Minibinder design against a MoaF-like domain

A phenylalanine on a surface loop marks the binding site of this target, an archaeal MoaF-like domain-containing protein, of which the sequence may be a single domain. All structures and binding outcomes described here are computed predictions, not measurements.

Target sequence: MRDFVGTTFEHEWTEGAYTGVIYRVEFISDTMLRWTGIAGFAKGRSDIQKYTLQKINDTISQFSWLANDGLSVIITYNFVTMRSFGVISTKTEQHVLRGSLRKLNSQ

Starting binder, 64 residues: SEEEDVNSPLVRHILKFIMRDMTEEELRRYAKDPKAWMKAMREKGTKNPDLVRRLWRRLRRLYG

In silico complex, binder last:
Amino acid sequence: MRDFVGTTFEHEWTEGAYTGVIYRVEFISDTMLRWTGIAGFAKGRSDIQKYTLQKINDTISQFSWLANDGLSVIITYNFVTMRSFGVISTKTEQHVLRGSLRKLNSQ
Amino acid sequence: SEEEDVNSPLVRHILKFIMRDMTEEELRRYAKDPKAWMKAMREKGTKNPDLVRRLWRRLRRLYG
């Protein structure tokens, strides 16, 4: 079981195409997460997303998936620095994103 | 280019989320008024100005 499973984070993109977009991200398992849009274009929306986990080390994990619109999403969280790094790719574009995290207690 | 923006999967993906909250009348109005579009996007929290212009180009193609 991963340390972050069962934990919810507030994730804000602070640099790149998604600047100002905020999600609440709940890690249901090591293959499923629920995101909820808090600010930006996805505000008020929620969904459950199947993802692929790659544990880089004890503090850094990468989450990736293919979205329905042909987007490839790769997101890396550093759970010590509470920073995030993202790459969204299409056939013709690649967008680098950077953000920050805040742990939310799910009591 | 405008054609690359209009056909961008990223632009299409994001615009689909935004359009769900708007009527066709609103979309047609925004397609004709980029200043109103920019203001509306800022108010809704879509802050990257380059992204907002790219979204408008697709909106204009769809409803302009």

That phenylalanine is the target's Phe41. At the start, the binder's second helix lies across it and the target's Tyr18, and forms salt bridges to the target's Asp69 and Arg45. Each variant mutates the binder and is compared with the incumbent, the best design so far.

1. Here isoleucine 14 to leucine with lysine 44 to arginine raises predicted binding greatly. In the second helix, Leu14 keeps isoleucine's contacts with the target's Tyr18 and Phe41. In the fourth helix, where lysine only grazed the target's Gly40, Arg44 hydrogen bonds to the backbone of Gly40 and Phe41 and rests against Lys43. The binder's Lys47 also gains a backbone hydrogen bond to the target's Thr19. Better backbone pairing may explain the gain, though neither mutation is isolated. Both are carried forward.

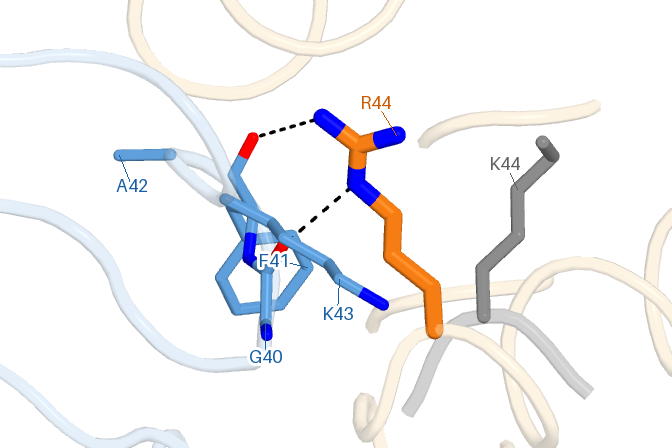
Lysine 44 to arginine beside the target's Gly40, Phe41, Ala42 and Lys43, with the old side chain gray, the new one orange and target residues blue. Dashes in these pictures mark polar contacts in a single prediction; the discussion ignores those that don't recur across predictions.

2. Isoleucine 18 to valine with proline 34 to glutamate, applied to this binder, yields a tighter predicted binder of the target. The smaller Val18, in the second helix, still touches the target's Phe41, which the binder's Val52 now reaches too. Position 34, in the fourth helix, has no lasting target contact before or after. Other contacts lapse, so the reason for the gain is unclear. This variant becomes the incumbent.

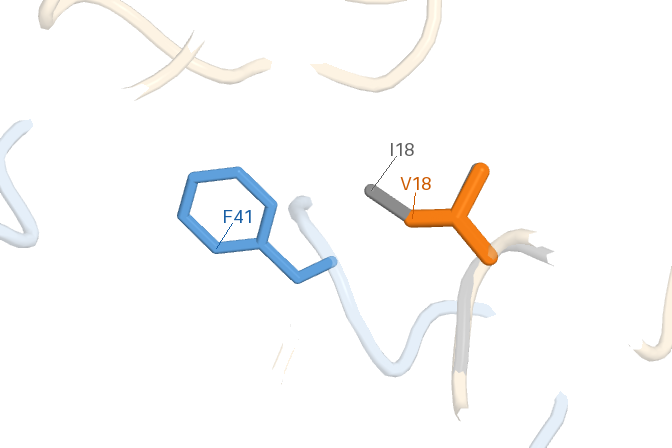
Isoleucine 18 to valine beside the target's Phe41.

3. In terms of binding the target, arginine 12 to phenylalanine with arginine 20 to tryptophan is predicted to make the binder far inferior to the incumbent. In the second helix, Arg12 formed a salt bridge with the target's Asp69, while Arg20 lay against the target's like-charged Arg45. The variant cannot be placed reliably on the target. Losing the salt bridge or adding aromatic bulk may outweigh any relief from repulsion.

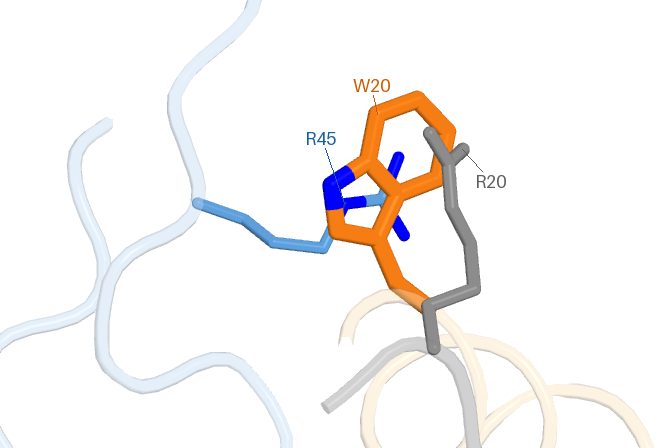
Arginine 20 to tryptophan beside the target's Arg45.

4. Here leucine 10 to phenylalanine with histidine 13 to phenylalanine lowers predicted binding sharply. Early in the second helix, Leu10 sat against the target's Tyr18, Leu71 and Glu93, and His13 against Asp69 and Leu71. No dependable binding mode emerges. Two large nonpolar rings may be too much for this partly acidic patch.

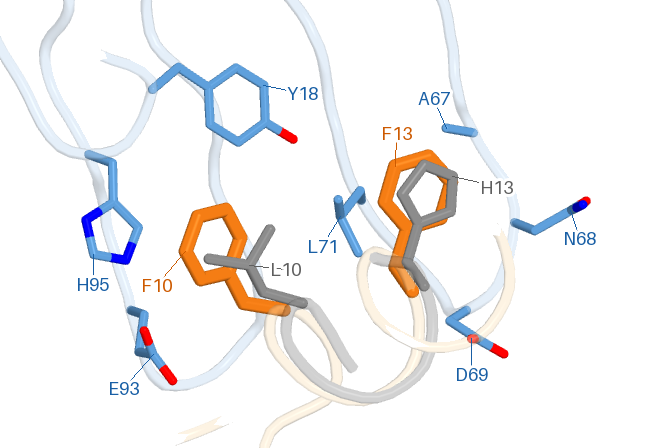
Leucine 10 and histidine 13, each changed to phenylalanine, near the target's Tyr18, Asp69, Leu71 and Glu93.

5. Arginine 20 to lysine with arginine 44 to lysine yields a binder predicted to be about equivalent to the incumbent. Lys20 remains a positive charge against the target's Arg45. Lys44 keeps the backbone-to-backbone hydrogen bond with the target's Gly40 but loses arginine's additional bonds to that loop, which suggests that those are dispensable here. The incumbent stays.

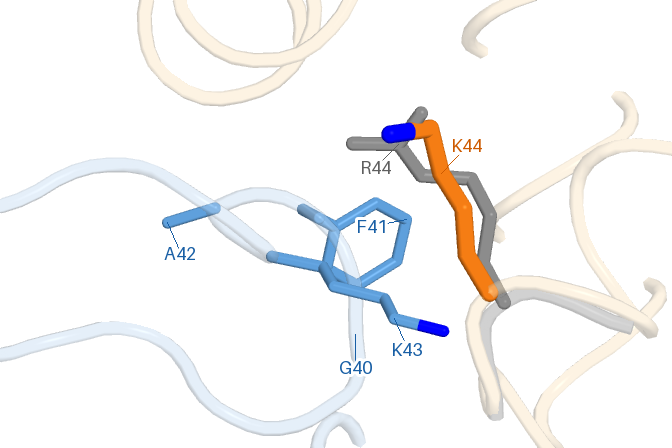
Arginine 44 to lysine beside the target's Gly40, Phe41, Ala42 and Lys43.

6. For binding the target, leucine 10 to phenylalanine with leucine 14 to isoleucine is predicted to make the binder far inferior. Phe10 keeps contact with the target's Tyr18 but trades Leu71 and Glu93 for Ala17, Ile88 and His95. Ile14 touches the same target residues as leucine did. The binder's His13 stops resting on the target's Asp69, and its Arg44 loses a hydrogen bond to Gly40, so the pair may shift how the binder sits.

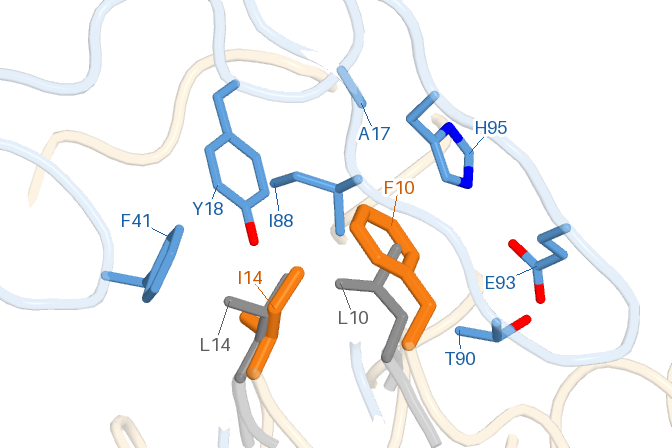
Leucine 10 to phenylalanine and leucine 14 to isoleucine near the target's Ala17, Tyr18, Phe41, Ile88 and His95.

7. Here leucine 10 to glutamine with glycine 45 to lysine greatly lowers predicted binding. Glutamine puts a polar amide where leucine met the target's Tyr18 and Leu71. The binder's Gly45, in a loop, skimmed the target's Thr19 to Val21, Ala39 and Gly40, where there may be little room for a side chain. The variant's position on the target is uncertain.

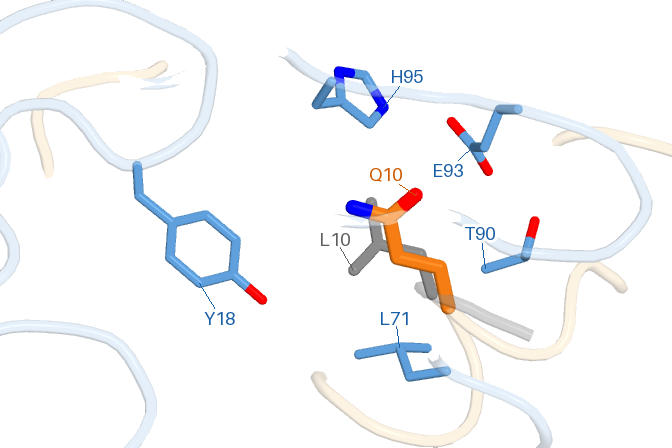
Leucine 10 to glutamine, overlaid on the incumbent's pose, near the target's Tyr18, Leu71, Glu93 and His95.

8. Leucine 14 to methionine with arginine 44 to valine yields a far looser predicted binder. Leu14 lay against the target's Tyr18 and Phe41, and Arg44 bonded to the backbone of Gly40 and Phe41. With no trustworthy complex to inspect, the cause is open: methionine is more flexible than leucine, and short, branched valine tends to fit helices poorly.

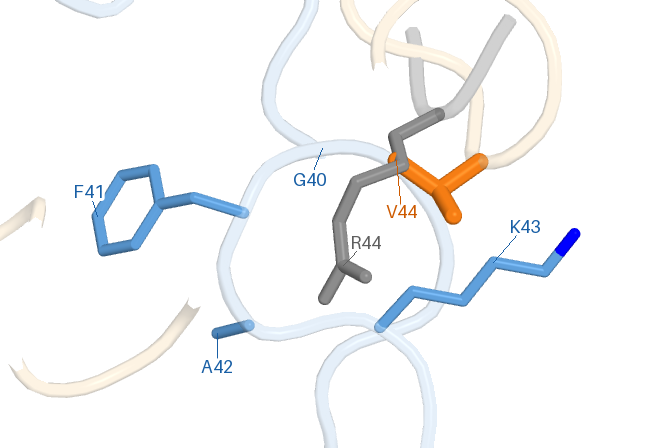
Arginine 44 to valine beside the target's Gly40, Phe41, Ala42 and Lys43.

9. In terms of predicted binding, phenylalanine 17 to isoleucine with valine 18 to isoleucine makes the binder inferior to the incumbent. In the second helix, Phe17 reached the target's Trp35, Ala42 and Arg45, whereas Ile17 reaches only Ala42. Ile18 still meets the target's Phe41, but the binder's Val52 no longer does. Giving up the ring's contacts with nothing in return may account for the loss.

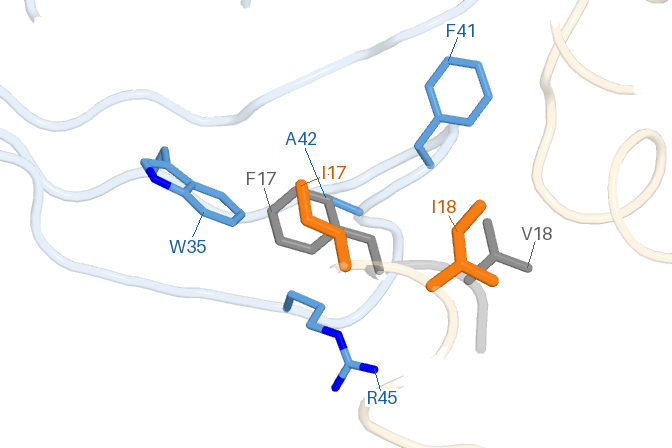
Phenylalanine 17 and valine 18, each changed to isoleucine, near the target's Trp35, Phe41, Ala42 and Arg45.

10. Here leucine 10 to isoleucine with arginine 44 to alanine lowers predicted binding steeply. The variant has no well-defined placement. Isoleucine branches closer to the backbone than leucine and may fit less well by the target's Tyr18 and Leu71, while alanine removes the long, positive side chain beside the target's Gly40. Either could be responsible.

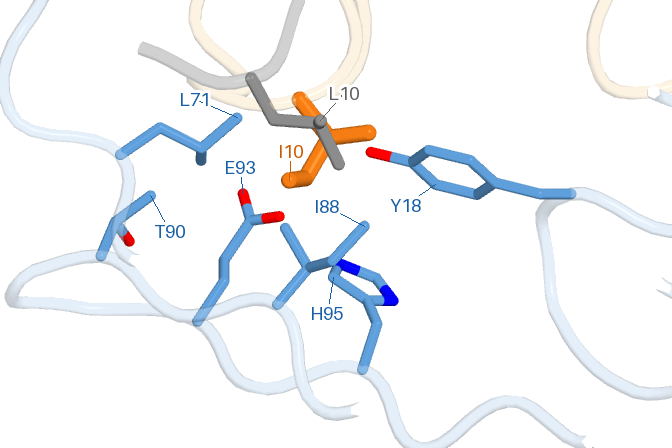
Leucine 10 to isoleucine near the target's Tyr18, Leu71, Ile88 and Glu93.

11. Leucine 10 to methionine with valine 52 to glutamine yields a binder expected to be much looser. Methionine swaps a branched side chain for a linear one by the target's Tyr18 and Leu71. Glutamine puts a polar group in the fifth helix where valine touched the target's Phe41. The complex is too uncertain to show new contacts, but both may weaken nonpolar packing.

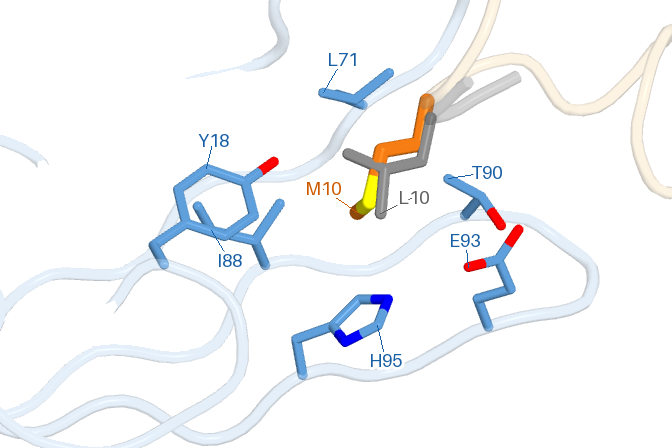
Leucine 10 to methionine near the target's Tyr18, Leu71, Ile88 and Glu93.

12. For binding the target, lysine 16 to glutamate with leucine 51 to isoleucine is predicted to leave the binder roughly on par with the incumbent. Reversing the charge at position 16, in the second helix, removes a salt bridge to the target's Asp69. Ile51, in the fifth helix, keeps leucine's contacts with the target's Ala17 and Phe41. The bridge appears expendable, although contacts gained elsewhere may compensate. Neither mutation is kept.

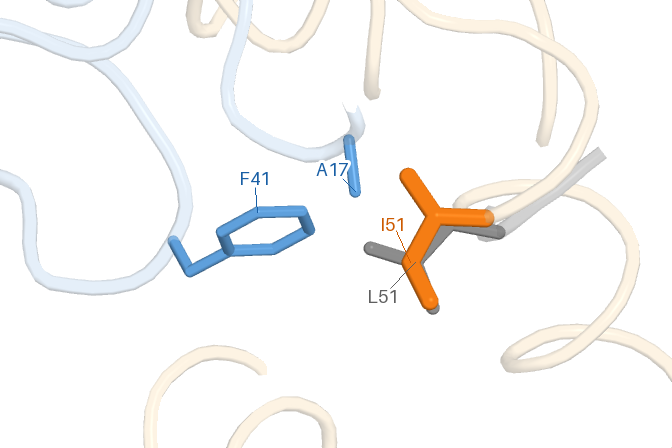
Leucine 51 to isoleucine beside the target's Ala17 and Phe41.

13. Here proline 9 to leucine with phenylalanine 17 to tyrosine lowers predicted binding. At the start of the second helix, Leu9 adds the target's Asp69, Gly70 and Leu71 to proline's contact with Thr90. Tyr17 keeps the same partners as phenylalanine, and the binder's Lys16 loses its bridge to the target's Asp69. The contacts do not readily explain the drop, but proline may help start the helix.

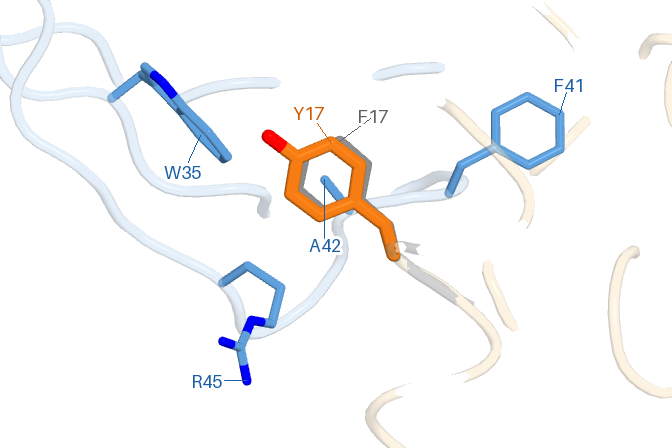
Phenylalanine 17 to tyrosine near the target's Trp35, Phe41, Ala42 and Arg45.

14. Serine 8 to histidine with glycine 45 to methionine yields a far looser predicted binder. Ser8, just before the second helix, hydrogen bonded to the target's Glu93, and Gly45 lay close to the target's Thr19 and Gly40. The variant finds no convincing placement. As in variant 7, a side chain at binder position 45 may obstruct the approach, though losing serine could also matter.

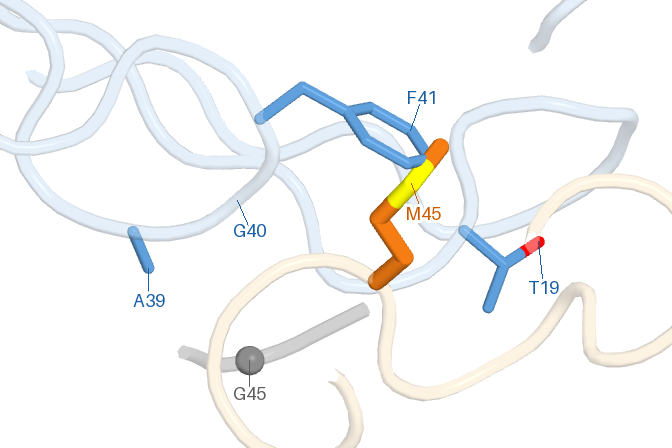
Glycine 45 to methionine, overlaid on the incumbent's pose, near the target's Thr19, Ala39, Gly40 and Phe41.

15. In terms of binding the target, phenylalanine 17 to glutamate with threonine 46 to alanine is predicted to make the binder superior to the incumbent. Glu17 gives up the target's Trp35 and Ala42, but lies against Phe41 and forms a salt bridge with Arg45. Ala46, in the binder's loop, keeps contact with the target's Phe41 and loses Gly40. Charge pairing plausibly repays the loss of the ring, though alanine may contribute. Both mutations are carried forward.

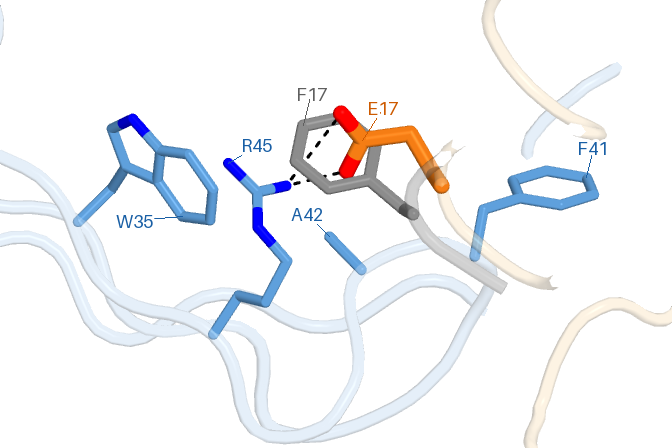
Phenylalanine 17 to glutamate near the target's Trp35, Phe41, Ala42 and Arg45.

16. Here leucine 10 to phenylalanine with glutamate 17 to glutamine lowers predicted binding. Leu10 by now rests only on the target's Glu93, and Phe10 adds Tyr18, Ile88 and His95. Neutral Gln17 loses the salt bridge and merely brushes the target's Phe41, Ala42 and Arg45. This fits a role for the negative charge, but earlier Phe10 variants also fared poorly.

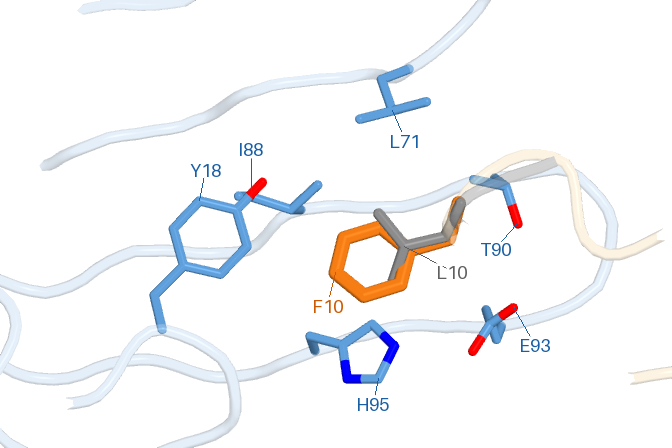
Leucine 10 to phenylalanine near the target's Tyr18, Ile88, Glu93 and His95.

17. Proline 9 to glutamate with leucine 10 to isoleucine yields a much looser predicted binder. Pro9 rested on the target's Thr90 and Lys91, and Leu10 on Glu93. No reliable arrangement is found for the variant. Glutamate may be repelled by the target's Asp69 and Glu93, and isoleucine may fit poorly, as suspected in variant 10.

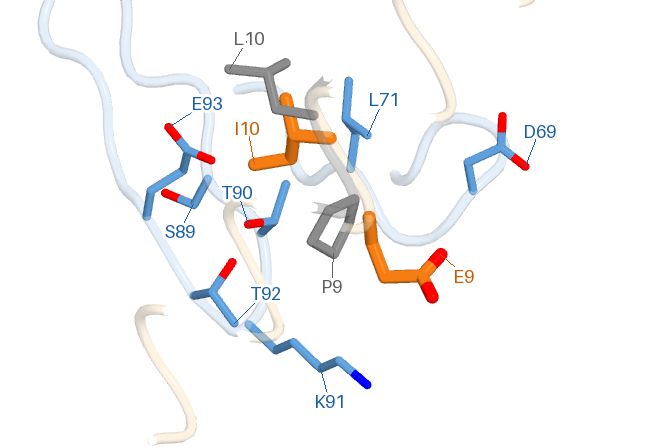
Proline 9 to glutamate and leucine 10 to isoleucine, overlaid on the incumbent's pose, near the target's Asp69, Thr90, Lys91 and Glu93.

The best design overall is variant 15, which carries Leu14, Glu17, Val18, Glu34, Arg44 and Ala46. Its interface is modelled with confidence, and it is predicted to bind far better than the starting binder.

Final sequence: SEEEDVNSPLVRHLLKEVMRDMTEEELRRYAKDEKAWMKAMRERGAKNPDLVRRLWRRLRRLYG

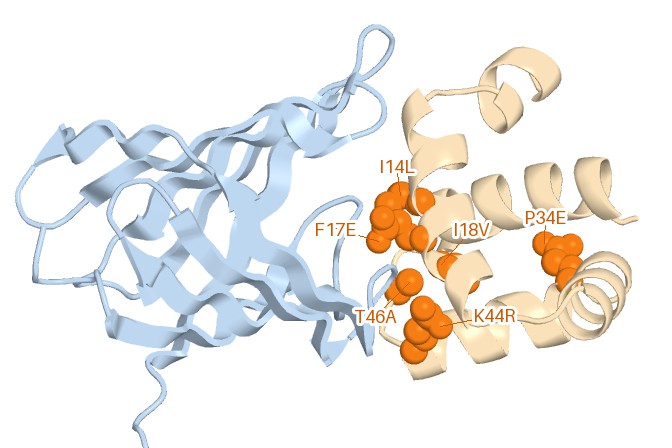
The whole final complex, with the target pale blue, the binder pale orange and the side chains that differ from the start as orange spheres.

The predictions favor surrounding the target's Phe41 with small to medium aliphatic side chains: the binder's Leu14, Val18, Ala46, Leu51 and Leu55, with Leu14 also covering the target's Tyr18. They favor backbone pairing from binder positions 44, 45 and 47 to the target's Gly40, Val21 and Thr19, with a long, positive residue at 44 and glycine at 45.

Around this core, the favored binder meets the target's Arg45 with glutamate at 17, its Asp69 with His13 and the seemingly optional Lys16, and its Glu93 with Ser8 and Arg54. Pro9 and Leu10 are best retained, since every variant that replaces either is predicted to bind worse, even when it adds contacts.

The predictions argue against a long side chain at binder position 45, a short one at 44, a polar one at 52, and nonpolar aromatics at 12, 13 or 20. Because all mutations come in pairs, these preferences are inferences, best supported where they recur with different partners.